# Fitting a Nanobody to a PemK/MazF Toxin

The surface this binder covers is a patch of β-strand, helix and loop on a type II toxin-antitoxin system PemK/MazF family toxin from Lactobacillaceae. All structures and binding effects here are model predictions, and experiments might show otherwise.

Target sequence: MKIFIANVSFDEQPNTTKRRPALVVAYNNQYVTAFKITSKFGSKSRSIQSTYFPILEWKKAGLYKASYVDTHKLYQISANAVFKRPPIGELTSNDVARLKLFIQKPTNISDES

Starting nanobody: EVQLQASGGGLVQAGGSLRLSCAASGSFPMLIRRAWYRQSPGKERELVAKSVIRKLSYADSVKGRFTISNDAAKNTVDLQMNSLKPEDTAVYYCNASSGPSSSSGGGGLNVWGQGTQVTVSS

Co-folded model of the target and the binder:
């Protein structure tokens, strides 16, 4: 799973985008499916914090500081926009295995379609 | 390259319970959406329950009776079905994808298991 700089929306301002590290978890010819990567943890609610996956080997992944994969929301982004630039890094295989287990935990939160 | 195996179906009396299990095997990308569908003869396949990452949702007809859950140790997604009714009789299918929707194509993977028959007698 490679890390790119991509435009992603704010949770509070969905019409506004910001360039952030994004973890690409899947893609096709049209779209990239990605999580946001952030170093900001303490300013989030407890509910959102529970969805933040700590990257253990963030230096090897090409990140500048301790960072989290924000798994509370998925982004679909144009593949052309994301792949215009090379990746800035890649998660280690250890962190990929840990992330796969992390996102499989069920929640009691209902979701529409 | 990836396979889903559904199991746990059978014949049960109305008011009874069954637990369905969907095991994923093979080499695959991250699976983001896992779901259970059902299909009765002559009807279209309908969504019963889904898990998108950690968010769960249910069809109105099964809320309070069915629970979807993940067993991370076995890499399975289970459907606990309680207070079963004859109307729940169907072939149950598990589905997994690398996108948030079964139709989105996000990541290119969308996999269906073979069905498991659930029959609820009155």
């Amino acid at each position: 799973m490679k890390i790119f700089i991509a435009n992603v929306s704010f949770d509070e301002q969905p019409n506004t985008t910001k360039r952030r590290p994004a973890l690409v978890v899947a893609y096709n010819n049209q779209y990239v499916t990605a999580f946001k990567i952030t170093s900001k943890f303490g300013s989030k609610s407890r509910s959102i914090q529970s969805t933040y996956f700590p990257i253990l080997e963030w230096k090897k992944a090409g990140l500048y500081k301790a960072s989290y994969v924000d798994t509370h929301k998925l982004y679909q982004i144009s593949a052309n926009a994301v792949f215009k630039r090379p990746p800035i890094g890649e998660l280690t295989s250890n962190d990929v295995a840990r992330l796969k287990l992390f996102i499989q935990k069920p929640t009691n939160i209902s979701d529409e379609s | 390259e990836v396979q889903l195996q559904a199991s746990g179906g059978g014949l049960v009396q109305a008011g009874g319970s069954l637990r369905l299990s969907c095991a994923a095997s093979g080499s695959f990308p991250m699976l983001i959406r896992r779901a259970w569908y059902r299909q009765s003869p002559g009807k279209e396949r309908e969504l019963v329950a889904k898990s998108v990452i950690r968010k769960l949702s249910y069809a109105d007809s099964v809320k309070g009776r069915f629970t979807i859950s993940n067993d991370a140790a076995k890499n399975t997604v289970d459907l606990q079905m309680n207070s079963l009714k004859p109307e729940d009789t169907a072939v149950y299918y598990c589905n997994a994808s690398s996108g948030p929707s079964s139709s989105s194509g996000g990541g290119g993977l969308n996999v269906w298991g073979q069905g498991t028959q659930v029959t609820v007698s009155s």

Residues are numbered sequentially along each chain, rather than by an antibody scheme. Every mutation is in the binder, and each mutant is compared with the parent sequence, the best design so far. The starting nanobody has no reliably predicted position on the target.

## Mutant 1

Q: Is Gly107 to Tyr, in CDR3, predicted to strengthen binding, weaken it or change nothing?

A: No real change. The tyrosine rests against target Tyr27 and Asn28, but this brings no computed advantage, so Gly107 stays.

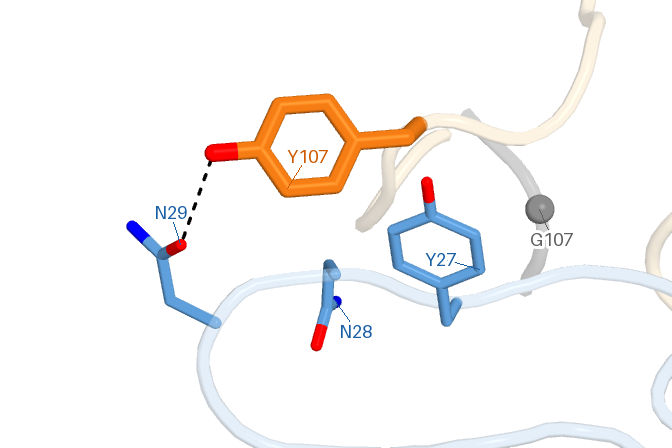
Gly107 to Tyr near target Tyr27, Asn28 and Asn29, with the old binder overlaid on the new pose (old side chain gray, new orange, target blue). Here and below, any dashes link polar atoms that lie close in one sampled model; a bond that most other predictions lack is treated as absent in the text.

## Mutant 2

Q: Is Gly107 to Pro worth making?

A: Probably, yes: a gain in binding is predicted. Where the glycine version had no settled placement, proline nestles against target Ala26, Tyr27, Asn28 and Tyr31. Its ring may both stiffen CDR3 and fit this strand surface. Pro107 joins the parent sequence.

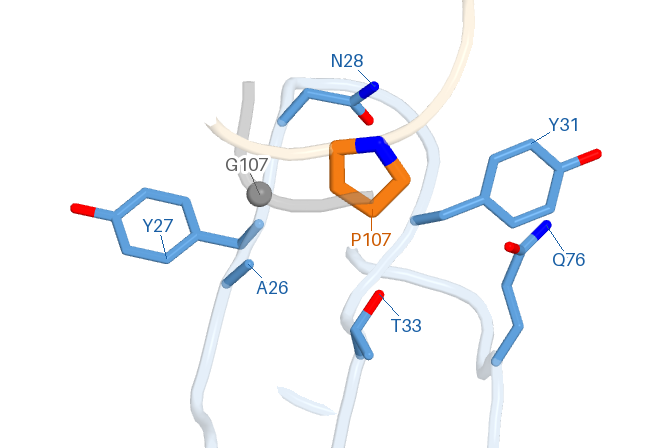
Gly107 to Pro beside target Ala26, Tyr27, Asn28 and Tyr31.

## Mutant 3

Q: Does Ile53 to Val, in CDR2, make a weaker binder?

A: Not weaker, just about equivalent in the model. Both side chains touch target Phe35 and Ile103, so one carbon seems dispensable. Ile53 stays.

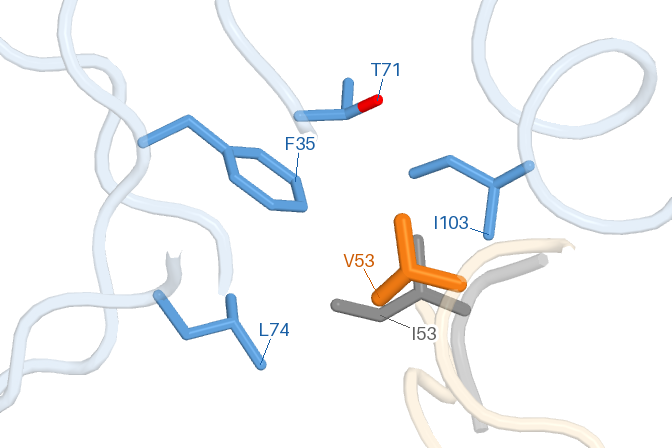
Ile53 to Val near target Phe35 and Ile103.

## Mutant 4

Q: Where do Phe28 to Asp and Ile32 to Val, both in CDR1, belong: stronger, weaker or unchanged?

A: Stronger, by prediction. Phe28 only grazed Lys100 on the target's helix, whereas Asp28 packs against it and forms a salt bridge and a backbone hydrogen bond. Binder Val32 keeps isoleucine's contact with target Leu74 but loses Phe35, and binder Met30 gains target Val25. Charge pairing plausibly helps, though neither mutation is tested alone. Both are kept.

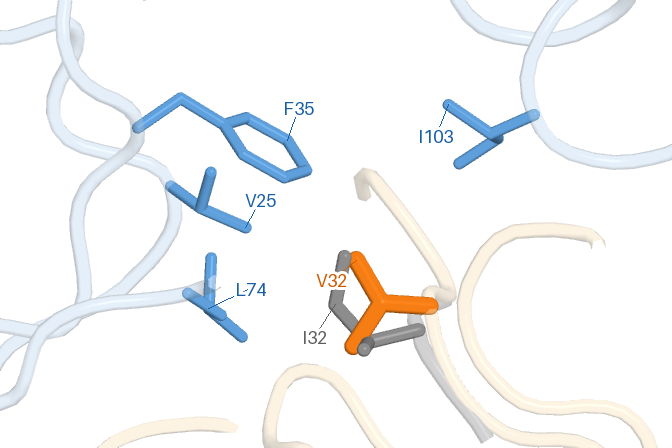
Ile32 to Val near target Val25, Phe35, Leu74 and Ile103.

## Mutant 5

Q: Would Met30 to Gln in CDR1, with Arg54 to Ser in CDR2, be worthwhile?

A: Probably not; binding is predicted to fall. Met30 lay against target Met1, Val25, Leu99, Lys100 and Ile103. Arg54 hydrogen-bonded to the backbone of target Ser50, Phe102, Ile103, Lys105 and Thr107. The mutant docks differently, with Gln30 making a backbone hydrogen bond to target Leu74 and Ser54 just brushing target Ala26. Losing either the greasy anchor or the polar network could be responsible. Both mutations are dropped.

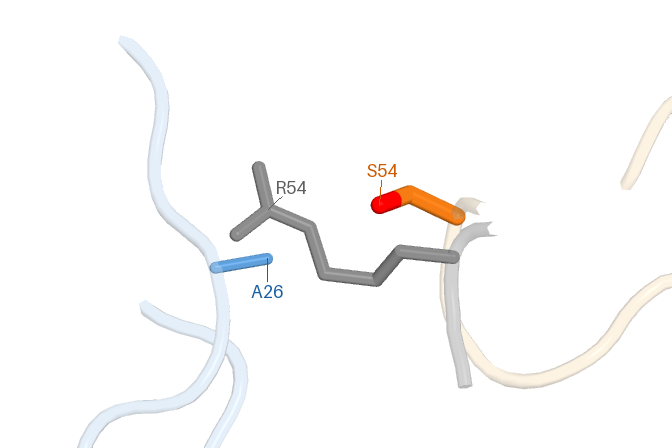
Arg54 to Ser near target Ala26, with the old binder overlaid on the new pose.

## Mutant 6

Q: Might Met30 to Leu, with Gly106 to Tyr in CDR3, weaken the binder?

A: Not weaker; it is predicted to be stronger, in fact. Leu30 retains methionine's largely hydrophobic contacts except target Leu99. Gly106 hardly reached target Asn28, while Tyr106 lies against target Thr33, Leu74 and Gln76. Binder Gly105 also gains a backbone hydrogen bond to Gln76. The added surface may help, but the credit cannot be divided. Both mutations enter the parent sequence.

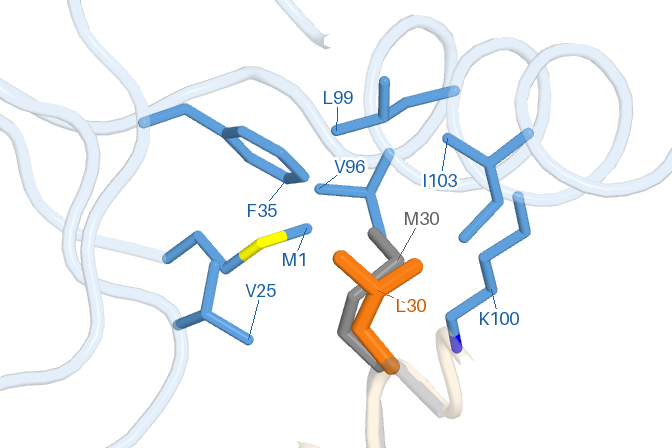
Met30 to Leu among target Met1, Val25, Leu99, Lys100 and Ile103.

## Mutant 7

Q: Sort Pro100 to Leu, in CDR3, into one of three bins: stronger, weaker or no change.

A: Weaker predicted binding. Either residue touches target Leu74, and binder Leu30 regains target Leu99, but binder Gly105 loses its hydrogen bond to target Gln76. Proline may hold the loop in a useful shape, and it stays.

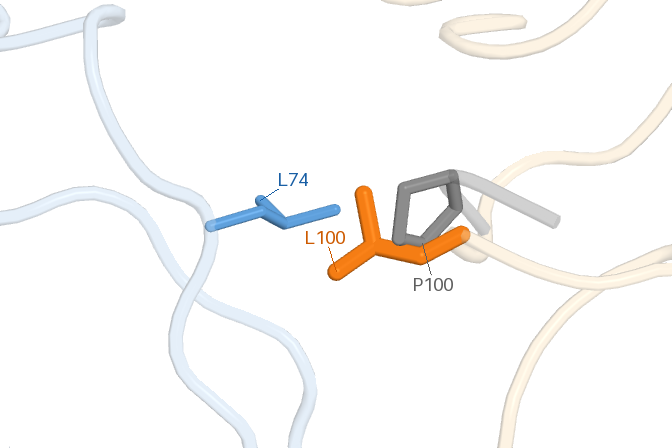
Pro100 to Leu beside target Leu74.

## Mutant 8

Q: Consider Ile53 to Phe and Tyr58 to Arg, both in CDR2. Worth it?

A: Probably not; a large fall in binding is predicted. Ile53 now touches target Phe35, Thr71 and Leu74, and phenylalanine trades Thr71 for His72 and Lys73. Arg58 skims target Ser113, where tyrosine had no lasting contact. Binder Leu30 exchanges target Val25 for Phe35, and binder Ala72 meets target Gln104. The bulky ring may disturb the fit, though the arginine could also be responsible. Neither is kept.

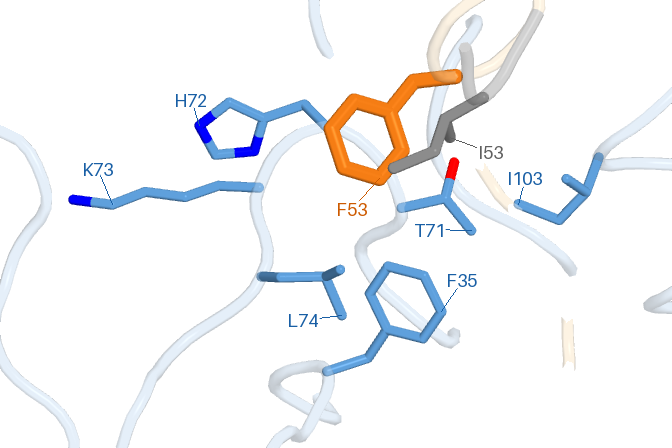
Ile53 to Phe near target Phe35, Thr71, His72, Lys73 and Leu74.

## Mutant 9

Q: Do Pro100 to Trp and Tyr106 to Asn make a weaker binder?

A: Yes, weaker in the model. Trp100 adds target Lys73 to the Leu74 contact, but Asn106 gives up tyrosine's packing and only brushes target Gln76. Binder Pro107 also loses target Ala26. Altered loop shape, lost surface or both could explain it. The parent sequence stands.

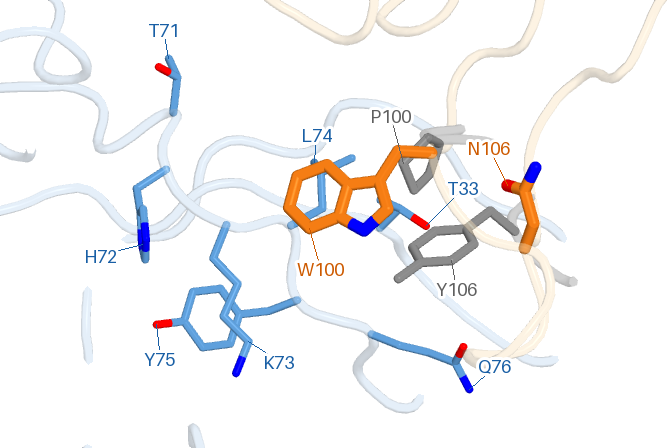
Pro100 to Trp and Tyr106 to Asn near target Thr33, Lys73, Leu74 and Gln76.

## Mutant 10

Q: Which bin suits Ile53 to Ser: stronger, weaker or unchanged?

A: Weaker, as computed. Serine replaces packing against target Phe35, Thr71 and Leu74 with a hydrogen bond to the Thr71 backbone. Binder Val32 picks up Phe35, but binder Arg54 and Gly105 lose their backbone hydrogen bonds to target Ile103 and Gln76, respectively. Since valine is tolerated, this site seems to prefer a modest hydrophobic group. Ile53 stays.

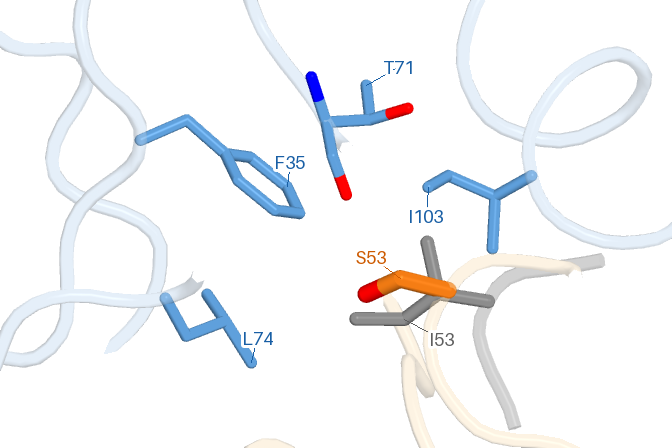
Ile53 to Ser near target Phe35, Thr71 and Leu74.

## Mutant 11

Q: Is Pro107 to Gly a change worth making?

A: Probably not; binding is expected to drop. Proline by now covers target Ala26, Tyr27, Asn28, Tyr31 and Val32, with a backbone hydrogen bond to Thr33. Glycine offers only a backbone hydrogen bond to Tyr27. Because tyrosine did not improve on glycine earlier, proline's compact, rigid shape probably matters more than bulk. Pro107 stays.

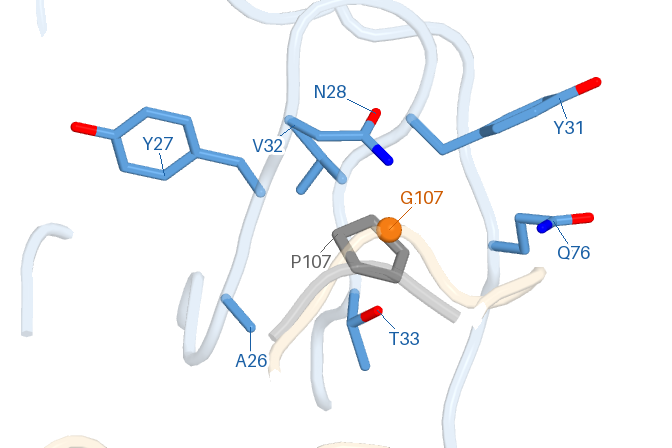
Pro107 to Gly beside target Ala26, Tyr27, Asn28, Tyr31, Val32 and Thr33.

## Mutant 12

Q: Would Ser98 to Thr, in CDR3, leave the binder weaker?

A: No, the prediction is stronger binding. Serine lightly touched target Thr33 and Leu74, and threonine just as lightly touches Val25, Ala26 and Leu74. Binder Leu30 gains target Leu99, while binder Val32 and Ile53 lose target Leu74. These small shifts do not clearly explain the gain. Thr98 joins the parent sequence.

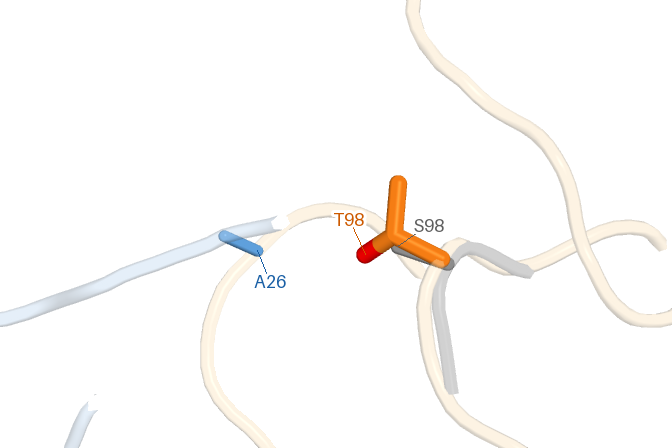
Ser98 to Thr near target Ala26.

## Mutant 13

Q: Classify Leu30 to Glu, with Gly108 to Asn in CDR3: stronger, weaker or no change?

A: Far weaker, by prediction. Leu30 sat among target Met1, Val25, Leu99, Lys100 and Ile103, while Gly108 grazed target Ala26 and Tyr27. The mutant has no dependable docking position. Burying a charge in that greasy pocket is likely costly, although Asn108 may contribute. Both are discarded.

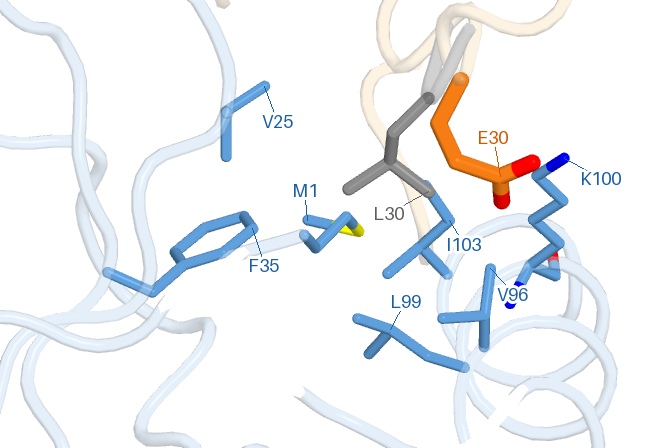
Leu30 to Glu near target Met1, Val25, Leu99, Lys100 and Ile103, with the mutant overlaid on the earlier pose.

## Mutant 14

Q: Is Arg33 to Tyr, in CDR1, worth having?

A: Not for binding; little change is expected. Neither side chain makes lasting contact with the target, which probably explains the indifference. Arg33 stays.

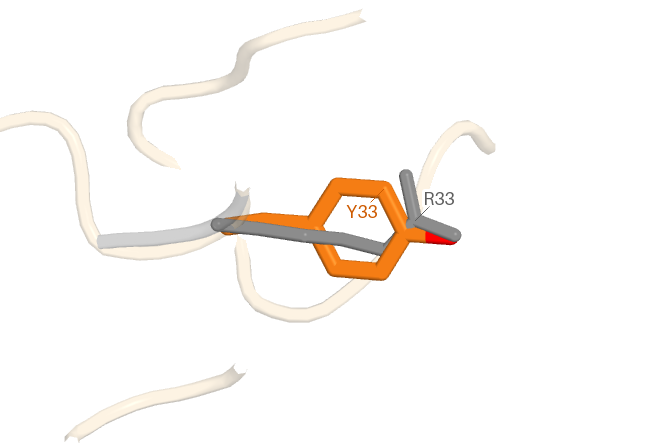
Arg33 to Tyr, with no target residue close enough to draw.

## Mutant 15

Q: Does Pro29 to Ser in CDR1, with Tyr106 to Gly, weaken binding?

A: Yes, according to the model. Position 29 grazes target Lys100 either way, and position 106 trades light contact with target Thr33 and Gln76 for a brush with Asn28. Binder Val32 and Ile53 regain target Leu74, but binder Asp28 loses its salt bridge and binder Pro107 its packing on target Thr33. Either mutation might loosen its loop. Neither is kept.

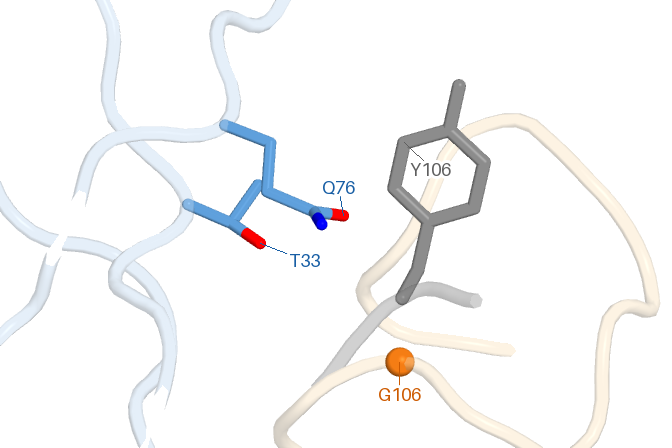
Tyr106 to Gly near target Thr33 and Gln76.

## Mutant 16

Q: Where does Ser104 to Pro, in CDR3, fall: stronger, weaker or unchanged?

A: Essentially unchanged in predicted binding. Neither residue engages the target steadily, and a new contact between binder Arg54 and target Pro106 brings no evident benefit. Ser104 stays.

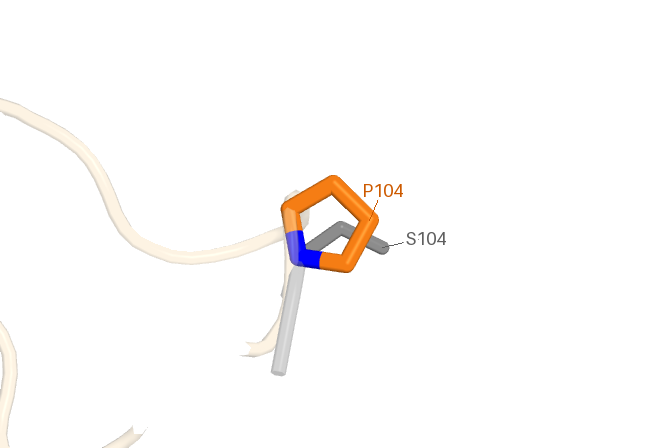
Ser104 to Pro, with no target residue near enough to show.

## The best design

Mutant 12 is the best overall, carrying Asp28, Leu30, Val32, Thr98, Tyr106 and Pro107. It is predicted to bind far better than the starting nanobody, with moderate confidence in the modelled interface.

Final sequence: EVQLQASGGGLVQAGGSLRLSCAASGSDPLLVRRAWYRQSPGKERELVAKSVIRKLSYADSVKGRFTISNDAAKNTVDLQMNSLKPEDTAVYYCNASTGPSSSSGYPGLNVWGQGTQVTVSS

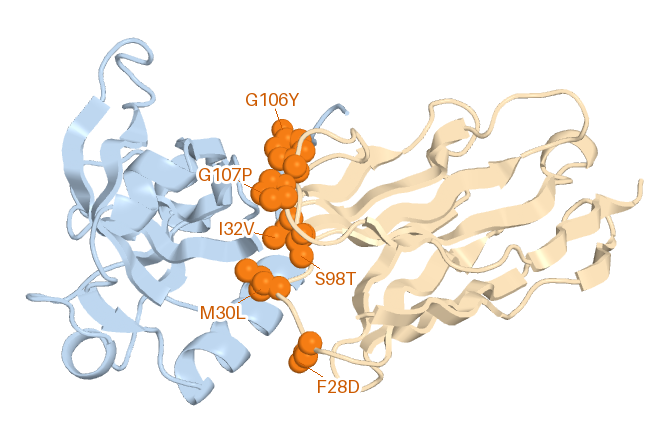
The final complex, with the target pale blue, the binder pale orange and side chains that differ from the start as orange spheres.

## What this target wants

At the target's helix, the predictions favor a hydrophobic side chain at binder position 30, against target Val25, Leu99 and Ile103, and an acidic one at position 28 to pair with target Lys100. Binder Arg54 supplies hydrogen bonds to the target backbone near the helix end. All three positions were only changed alongside others, so their individual roles remain inferences. Binder Leu56 adds packing on target Pro106, and framework Asn70 bonds to the backbone of target Gln104.

On the strands, the clearest predicted preferences are proline at binder position 107, covering target Ala26 to Asn28 and Tyr31 to Thr33, and isoleucine or valine at position 53, against target Phe35. The models also favor Thr98 and Pro100 in CDR3, and perhaps Tyr106, next to the hydrogen bond from binder Gly105 to target Gln76.

The predictions argue against serine at binder position 53, glycine at 107 and leucine at 100. Less certainly, they disfavor polar or charged residues at 30, a bulky ring at 53, and small side chains at 54 or 106.